# Point mutations in a minibinder against a TlpA family reductase

The target is a TlpA family protein disulfide reductase from Acidobacteriota, a relative of the thioredoxins.

Target sequence: MIGSPAPDFTVQDSDHTVSLHDLKGKPVVLNFWTSWCKPCIDEMPSLVQLQKRMGNRVTVLAVSWDEDDRAYHQFLQDYKVDLLTVRDGRAMSRTLYGSTGQPETFIIDASGKIRRKIVGATNWSDPLMIDYLKAL

Starting minibinder, 68 residues: SELDREFSGISEPARKQLRSLAEQYAAFGGSTTLESLLDIGERHAKKYSPNADSASIKEFLRRLVAQQ

Computed backbone of the complex, before any changes:
């Protein structure tokens, strides 16, 4: 996976249609989560802050595997998730990325290659992470 | 099922949601603890079954997870 092209996907939900290939040209922070995953919930505020801090230099894409659309939307409302988000209700991207847990985050460079896989919750406000993303 | 009959005080939509949740937890729950799953699952299920007893919802979900 690391050093390889990120597997492409297109996901459509009631709000968005997102194709990963359309995000090439700058780094992508691809985050997989669900509204029932406590560690996902715990890290979400710092992930939102990462997008704000980086501005147009990166795209944070939060892909949910929630099967329950109502739970997904309620979470977005309750936590005011100001990110590019899409619900992959059949979890096609989980299979495509070979993910066995959550949260999992893939750092993808501007050319579409996977540079890092992060397993579990992290503090996305860490200056070392911000410096890493700026150097991509 | 036997389990559905035993927990018929939880609405059918809530029981269906809780089954899906148990399956997802088994497949990719990661570091989510069972305790937190029970708490979050109860809150989610209450949207579909507002009158169901919280302890019953959690016990139903616990039983479903154990069956995975």

The site centres on two target loops, one carrying Trp36 and the other running from Trp65 through the acidic Asp66, Glu67 and Asp68. Around them lie Lys38, Arg70, Ala71 and Arg94 in helices, and Gln102 in another loop.

The starting binder surrounds target Trp36 with Leu21, Gln24 and Tyr25 from helix 2, Phe28 from the following loop, and Leu37, Ile40 and His44 from helix 3. All structures and binding effects here come from computation, not experiment. Each mutant is compared with the template, the best design up to that point.

## A27H

Histidine in place of Ala27, in binder helix 2, is predicted to bind far worse. The alanine only grazes target Arg94 and Thr100, and the mutant cannot be placed reliably on the target. There may be too little room for a ring here. The starting design remains the template.

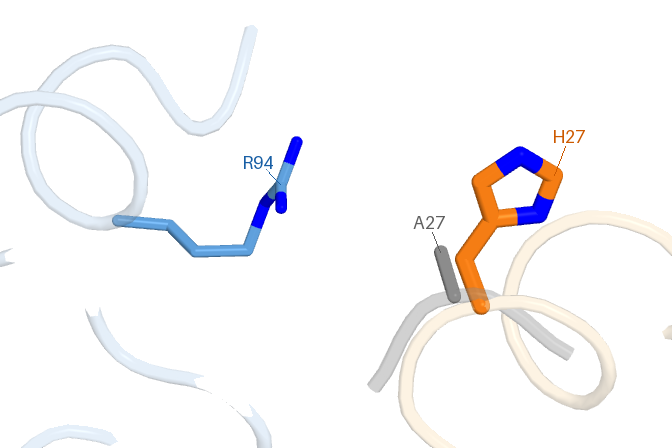
A27H beside target Arg94, with the old side chain in gray, the new one in orange and the target in blue. Throughout, dashed lines are the polar contacts of just the one model drawn; only those that persist from model to model count as bonds in the text.

## Q24M

Methionine at position 24 of helix 2 scores far below the template. Gln24 lies against target Trp36 and Glu67, while the mutant has no dependable bound structure. Methionine has similar reach but lacks the amide, which suggests that a polar tip matters here. Gln24 stays.

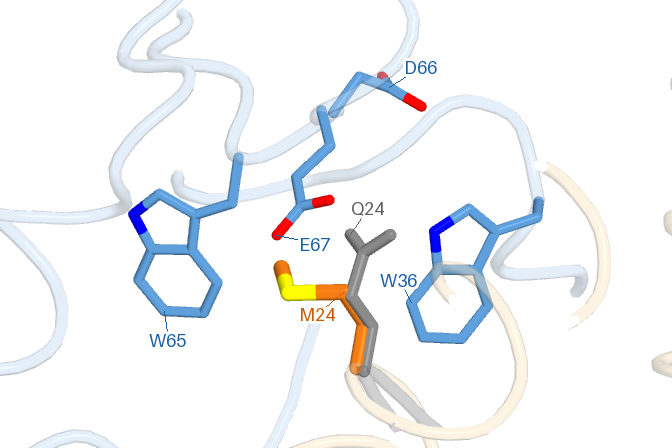
Q24M laid onto the template's pose, with target Trp36, Trp65, Asp66 and Glu67.

## F28V

Predicted affinity is much lower with valine replacing the binder's loop residue Phe28. The phenyl ring touches target Trp36, Trp65, Arg94 and Gln102, a span that a short, branched side chain probably cannot cover. No convincing complex emerges, and the mutation is dropped.

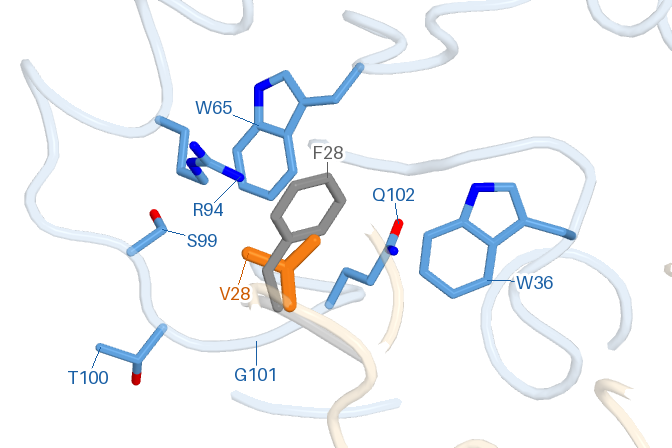
F28V among target Trp36, Trp65, Arg94 and Gln102.

## A27S

Serine at position 27 makes a poorer predicted binder. It keeps alanine's faint contact with target Arg94 but loses the one with Thr100. Elsewhere, binder Thr32 gains a hydrogen bond to the backbone of target Lys38, and binder Lys47 meets target Gln74, so the contacts do not readily explain the decline. Serine's weaker preference for helices may contribute. Ala27 is retained.

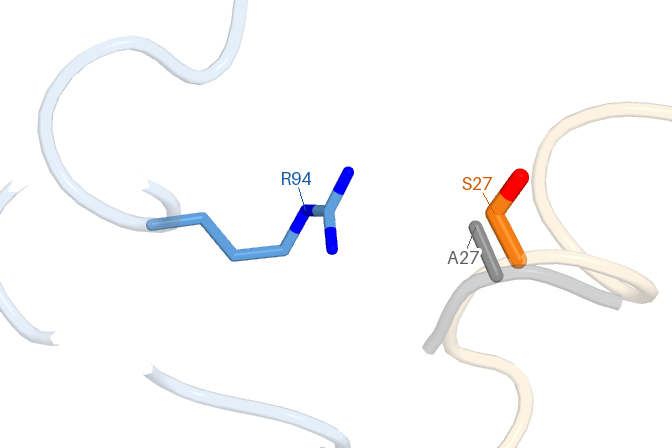
A27S next to target Arg94.

## G30F

Changing Gly30 in the binder's loop to phenylalanine is expected to reduce affinity sharply. Glycine just brushes target Gly101 and Gln102, and the mutant's placement is uncertain. A large ring could crowd that target loop, or the binder's turn may need backbone angles that suit glycine. The template is unchanged.

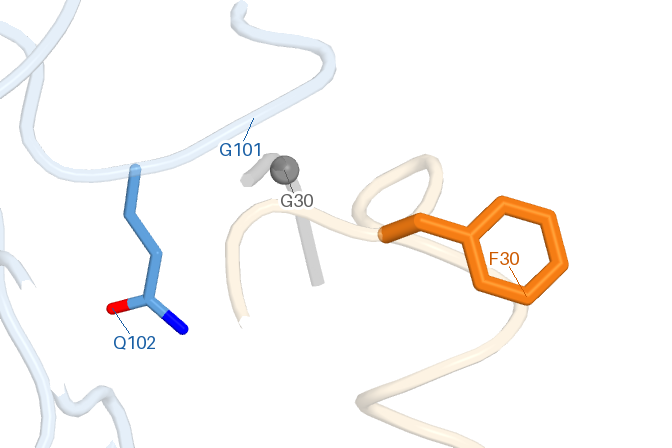
G30F laid onto the template's pose, near target Gly101 and Gln102.

## E23R

Arginine in place of Glu23, in helix 2, is predicted to bind better. The glutamate has no lasting contact with the target, whereas arginine forms a salt bridge with target Glu67. A long, positive side chain suits this acidic loop, and removing a negative charge nearby may also help. E23R enters the template.

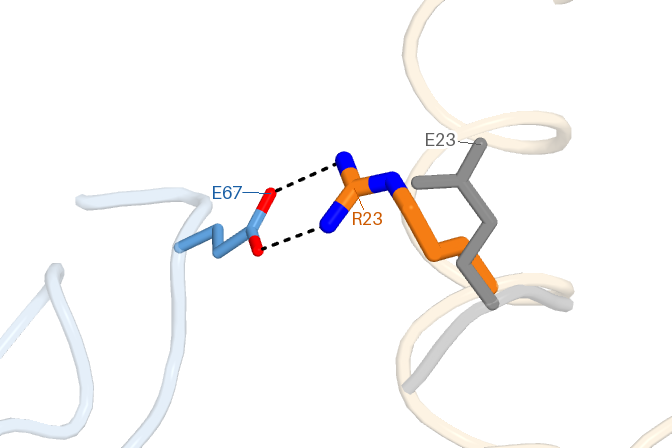
E23R with target Glu67.

## K47D

Aspartate at position 47, in helix 3, scores below the new template. The backbone of binder Lys47 hydrogen-bonds to target Arg70, while aspartate rests against that arginine without forming a salt bridge. The lost bond, the reversed charge and aspartate's poor fit to helices are all possible causes. Lys47 stays.

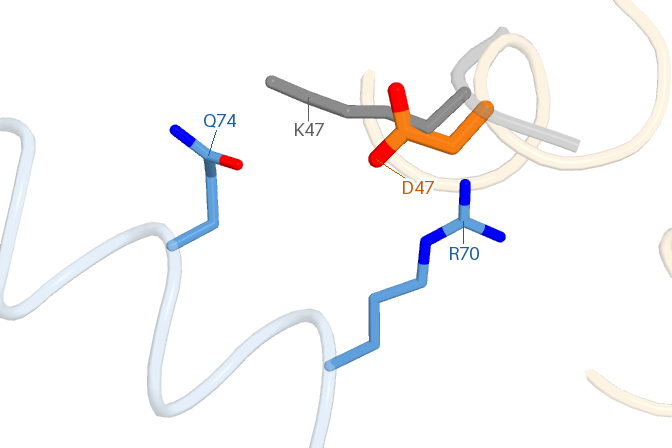
K47D with target Arg70 and Gln74.

## Q24K

Lysine at position 24 gives a far poorer predicted binder. Glutamine's contacts with target Trp36 and Glu67 give way to an unresolved binding mode. Although a positive charge helps at binder position 23, it apparently cannot stand in for the neutral amide beside the tryptophan ring. The mutation is set aside.

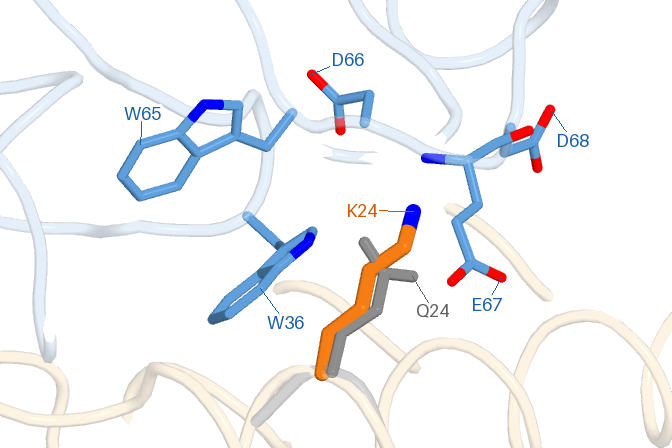
Q24K laid onto the template's pose, with target Trp36 and Trp65 through Asp68.

## Q17D

Predicted affinity is far lower when Gln17 in helix 2 becomes aspartate. Glutamine makes only glancing contact with target Asp68, and the mutation puts a negative charge close to that carboxylate. Binder His44 also loses contact with target Ser35 and Trp36. Repulsion is the likely cause, so even a peripheral position can be costly. Gln17 is kept.

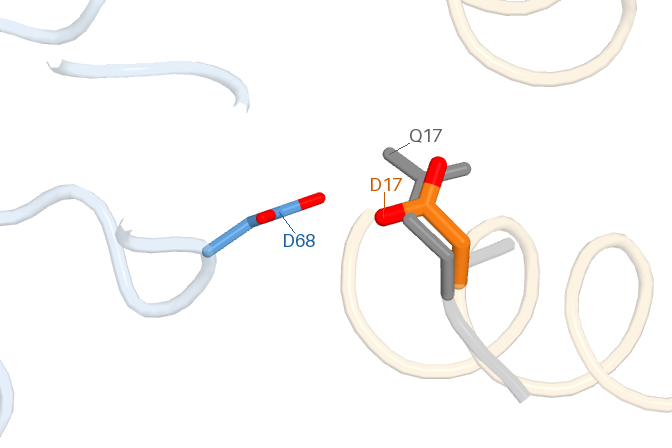
Q17D beside target Asp68.

## Q24N

Shortening Gln24 to asparagine is expected to reduce affinity greatly. Glutamine reaches target Trp36 and Glu67, but the mutant finds no trustworthy arrangement on the target. Asparagine holds the same amide one carbon closer to the backbone, so reach seems to matter as well as chemistry. The template stands.

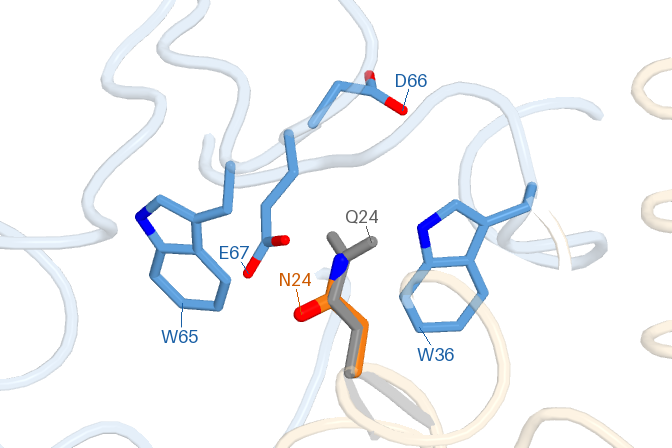
Q24N laid onto the template's pose, with target Trp36, Trp65, Asp66 and Glu67.

## K47E

Glutamate in place of Lys47 is predicted to bind worse. It trades the backbone hydrogen bond to target Arg70 for a salt bridge with the same residue, which looks favorable and does not account for the result. Since both acids fall short here, lysine's positive charge may be useful, perhaps because target Asp78 is also nearby. Lys47 remains.

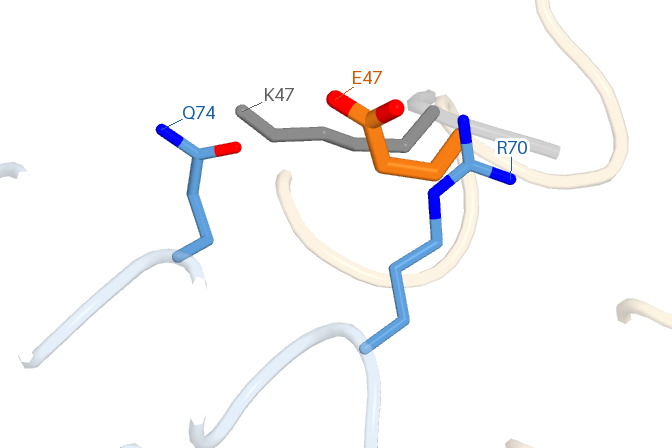
K47E with target Arg70 and Gln74.

## L21F

Phenylalanine at position 21 of helix 2 scores above the template. Leucine contacts target Trp36, and the larger ring keeps that contact while extending to target Ala71. Binder Gln17 now settles against target Asp68 and Ala71, and binder Gln24 gains a hydrogen bond to Trp36. In exchange, binder His44 leaves target Ser35 and Trp36, and binder Tyr48 loses its hydrogen bond to Asp68. Fuller hydrophobic packing along helix 2 plausibly outweighs those losses. L21F joins E23R in the template.

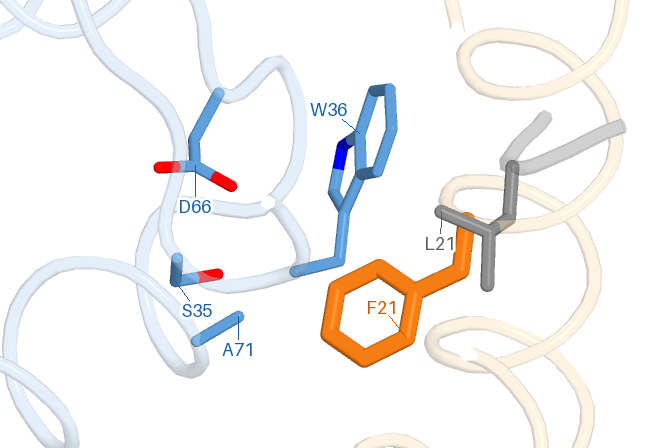
L21F among target Ser35, Trp36, Asp66 and Ala71.

## F28Y

Tyrosine at loop position 28 makes a poorer predicted binder. Like phenylalanine, it touches target Trp36, Trp65, Arg94 and Gln102, so the contacts leave the difference unexplained. One possibility is that the added hydroxyl sheds water without finding a partner. Phe28 is retained.

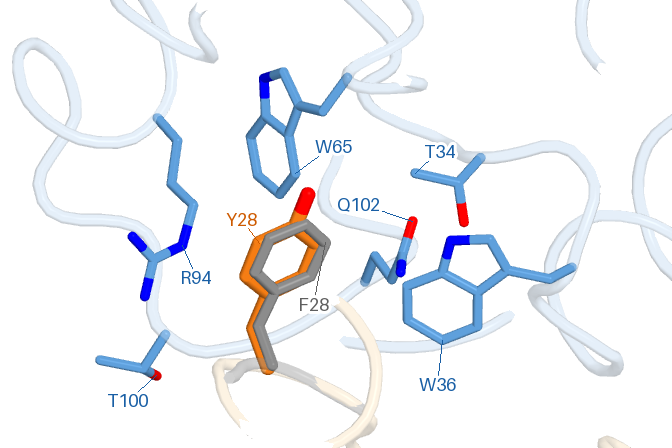
F28Y among target Trp36, Trp65, Arg94 and Gln102.

## R23Y

Predicted affinity is lower with tyrosine replacing Arg23. The salt bridge to target Glu67 disappears, and the neutral ring only skims that residue. Arginine now outscores both glutamate and tyrosine here, which points to charge pairing as its advantage. It stays in the template.

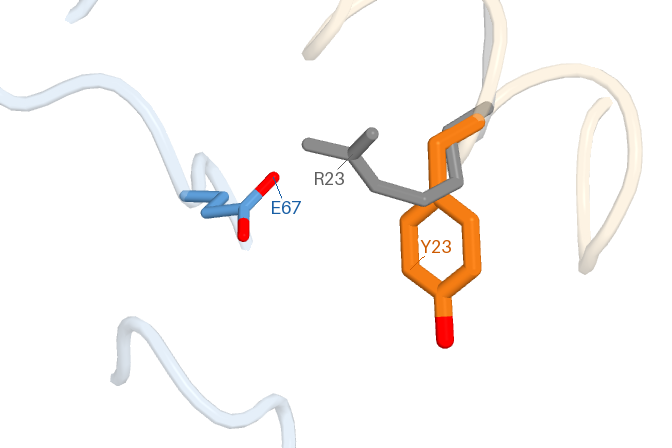
R23Y with target Glu67.

## Q24N alongside Phe21

On the template that now carries Phe21, asparagine at position 24 is again predicted to bind far worse. Here Gln24 lies against target Trp36 and Glu67 and hydrogen-bonds to Trp36 and the backbone of target Trp65. The mutant yields no reliable complex, probably because the shorter side chain cannot bridge the two loops. Gln24 is kept.

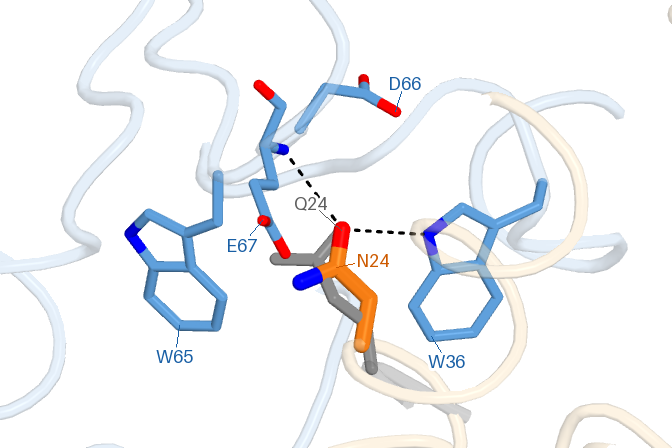
Q24N with target Trp36, Trp65, Asp66 and Glu67.

## F28E

Glutamate at position 28 scores about level with the template. It gives up phenylalanine's contacts with target Trp36 and Trp65, but stays against target Arg94, forms a salt bridge with it and hydrogen-bonds to the backbone of target Gln102. The backbone of binder His44 also gains a hydrogen bond to target Gln74. These polar bonds appear to offset the lost aromatic packing. With no clear gain, the template keeps Phe28.

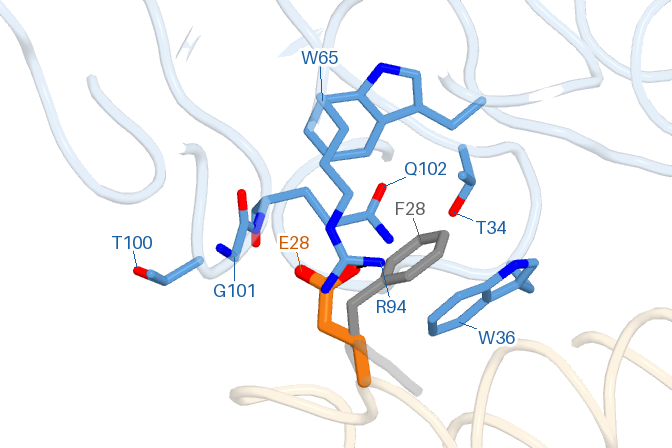
F28E among target Trp36, Trp65, Arg94 and Gln102.

## S20M

Replacing Ser20 in helix 2 with methionine is expected to reduce affinity. Serine hydrogen-bonds to target Glu67, whereas methionine merely leans on Glu67 and Asp68. Binder Gln17 loses contact with target Asp68 and Ala71, and binder Gln24 with Glu67. A bulky, nonpolar side chain seems to suit the acidic loop poorly and to displace its neighbors. Ser20 stays.

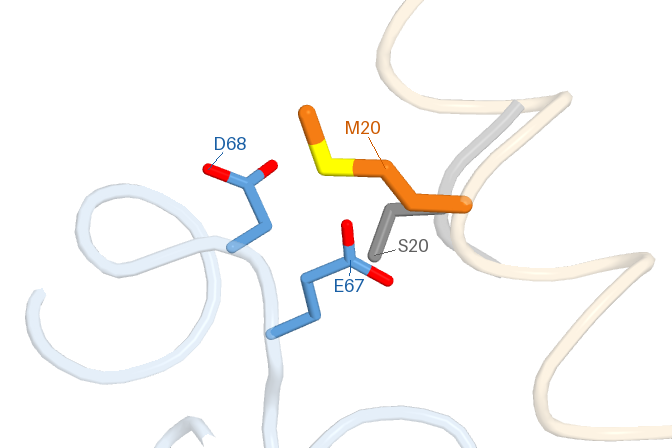
S20M beside target Glu67 and Asp68.

## F21E

Glutamate in place of Phe21 scores below the template. It still touches target Trp36, but neither it nor binder Gln17 reaches target Ala71. Binder Thr32 and His44 gain contact with Trp36, and His44 with target Ser35, while hydrogen bonds from Thr32 to the target's Lys38 backbone and from binder Arg43 to target Tyr79 are lost. A carboxylate is probably a poor match for this nonpolar patch, and Phe21 is retained.

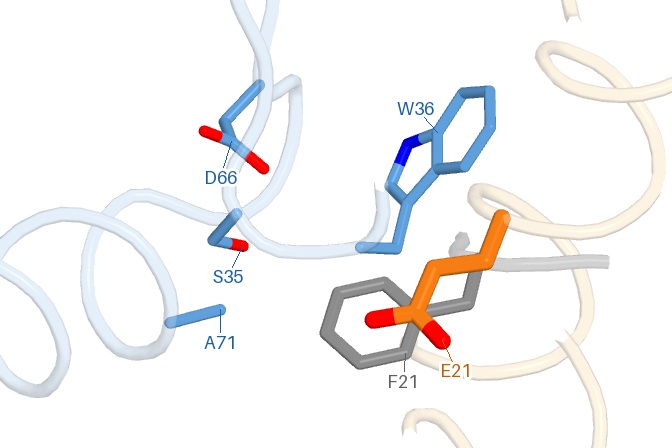
F21E among target Ser35, Trp36, Asp66 and Ala71.

## The final design

The best design in the series carries E23R and L21F. It is predicted to bind far better than the start, and its interface is modelled with confidence.

Final sequence: SELDREFSGISEPARKQLRSFARQYAAFGGSTTLESLLDIGERHAKKYSPNADSASIKEFLRRLVAQQ

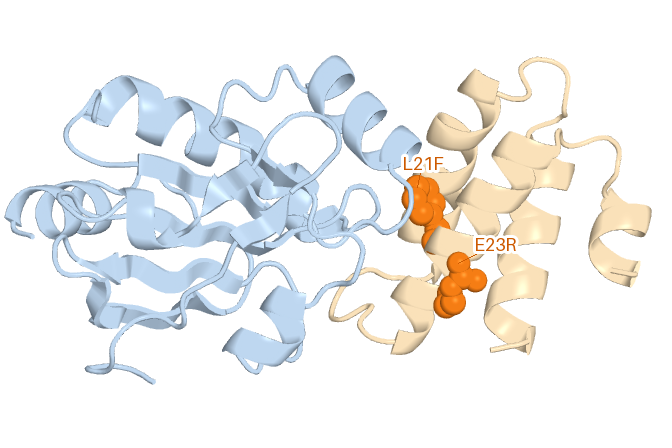
The final complex, with the target in pale blue, the binder in pale orange and the side chains of binder Arg23 and Phe21 as orange spheres.

## What this target wants from a binder

The predictions favor a hydrophobic cradle for target Trp36, built from binder Phe21, Tyr25, Phe28, Leu37 and Ile40. Phenylalanine at 21 outperforms leucine and glutamate. Position 28 accepts either phenylalanine or a glutamate paired with target Arg94, while tyrosine and especially valine fare worse. Position 24 calls for glutamine, whose length and amide appear to link the Trp36 and Trp65 loops.

Facing the target's acidic loop, the favored binder residues are a neutral glutamine at 17, a small hydrogen-bonding serine at 20 and a positive arginine at 23. In the final model, helix 3 adds a polar rim: binder Arg43 and His44 hydrogen-bond to target Tyr79 and Gln74 respectively, and binder Lys47 forms a salt bridge with target Asp78.

The predictions argue against acids at binder positions 17, 21 and 47, and against bulk at 20, 27 and 30. At 27, even serine is less favored than alanine.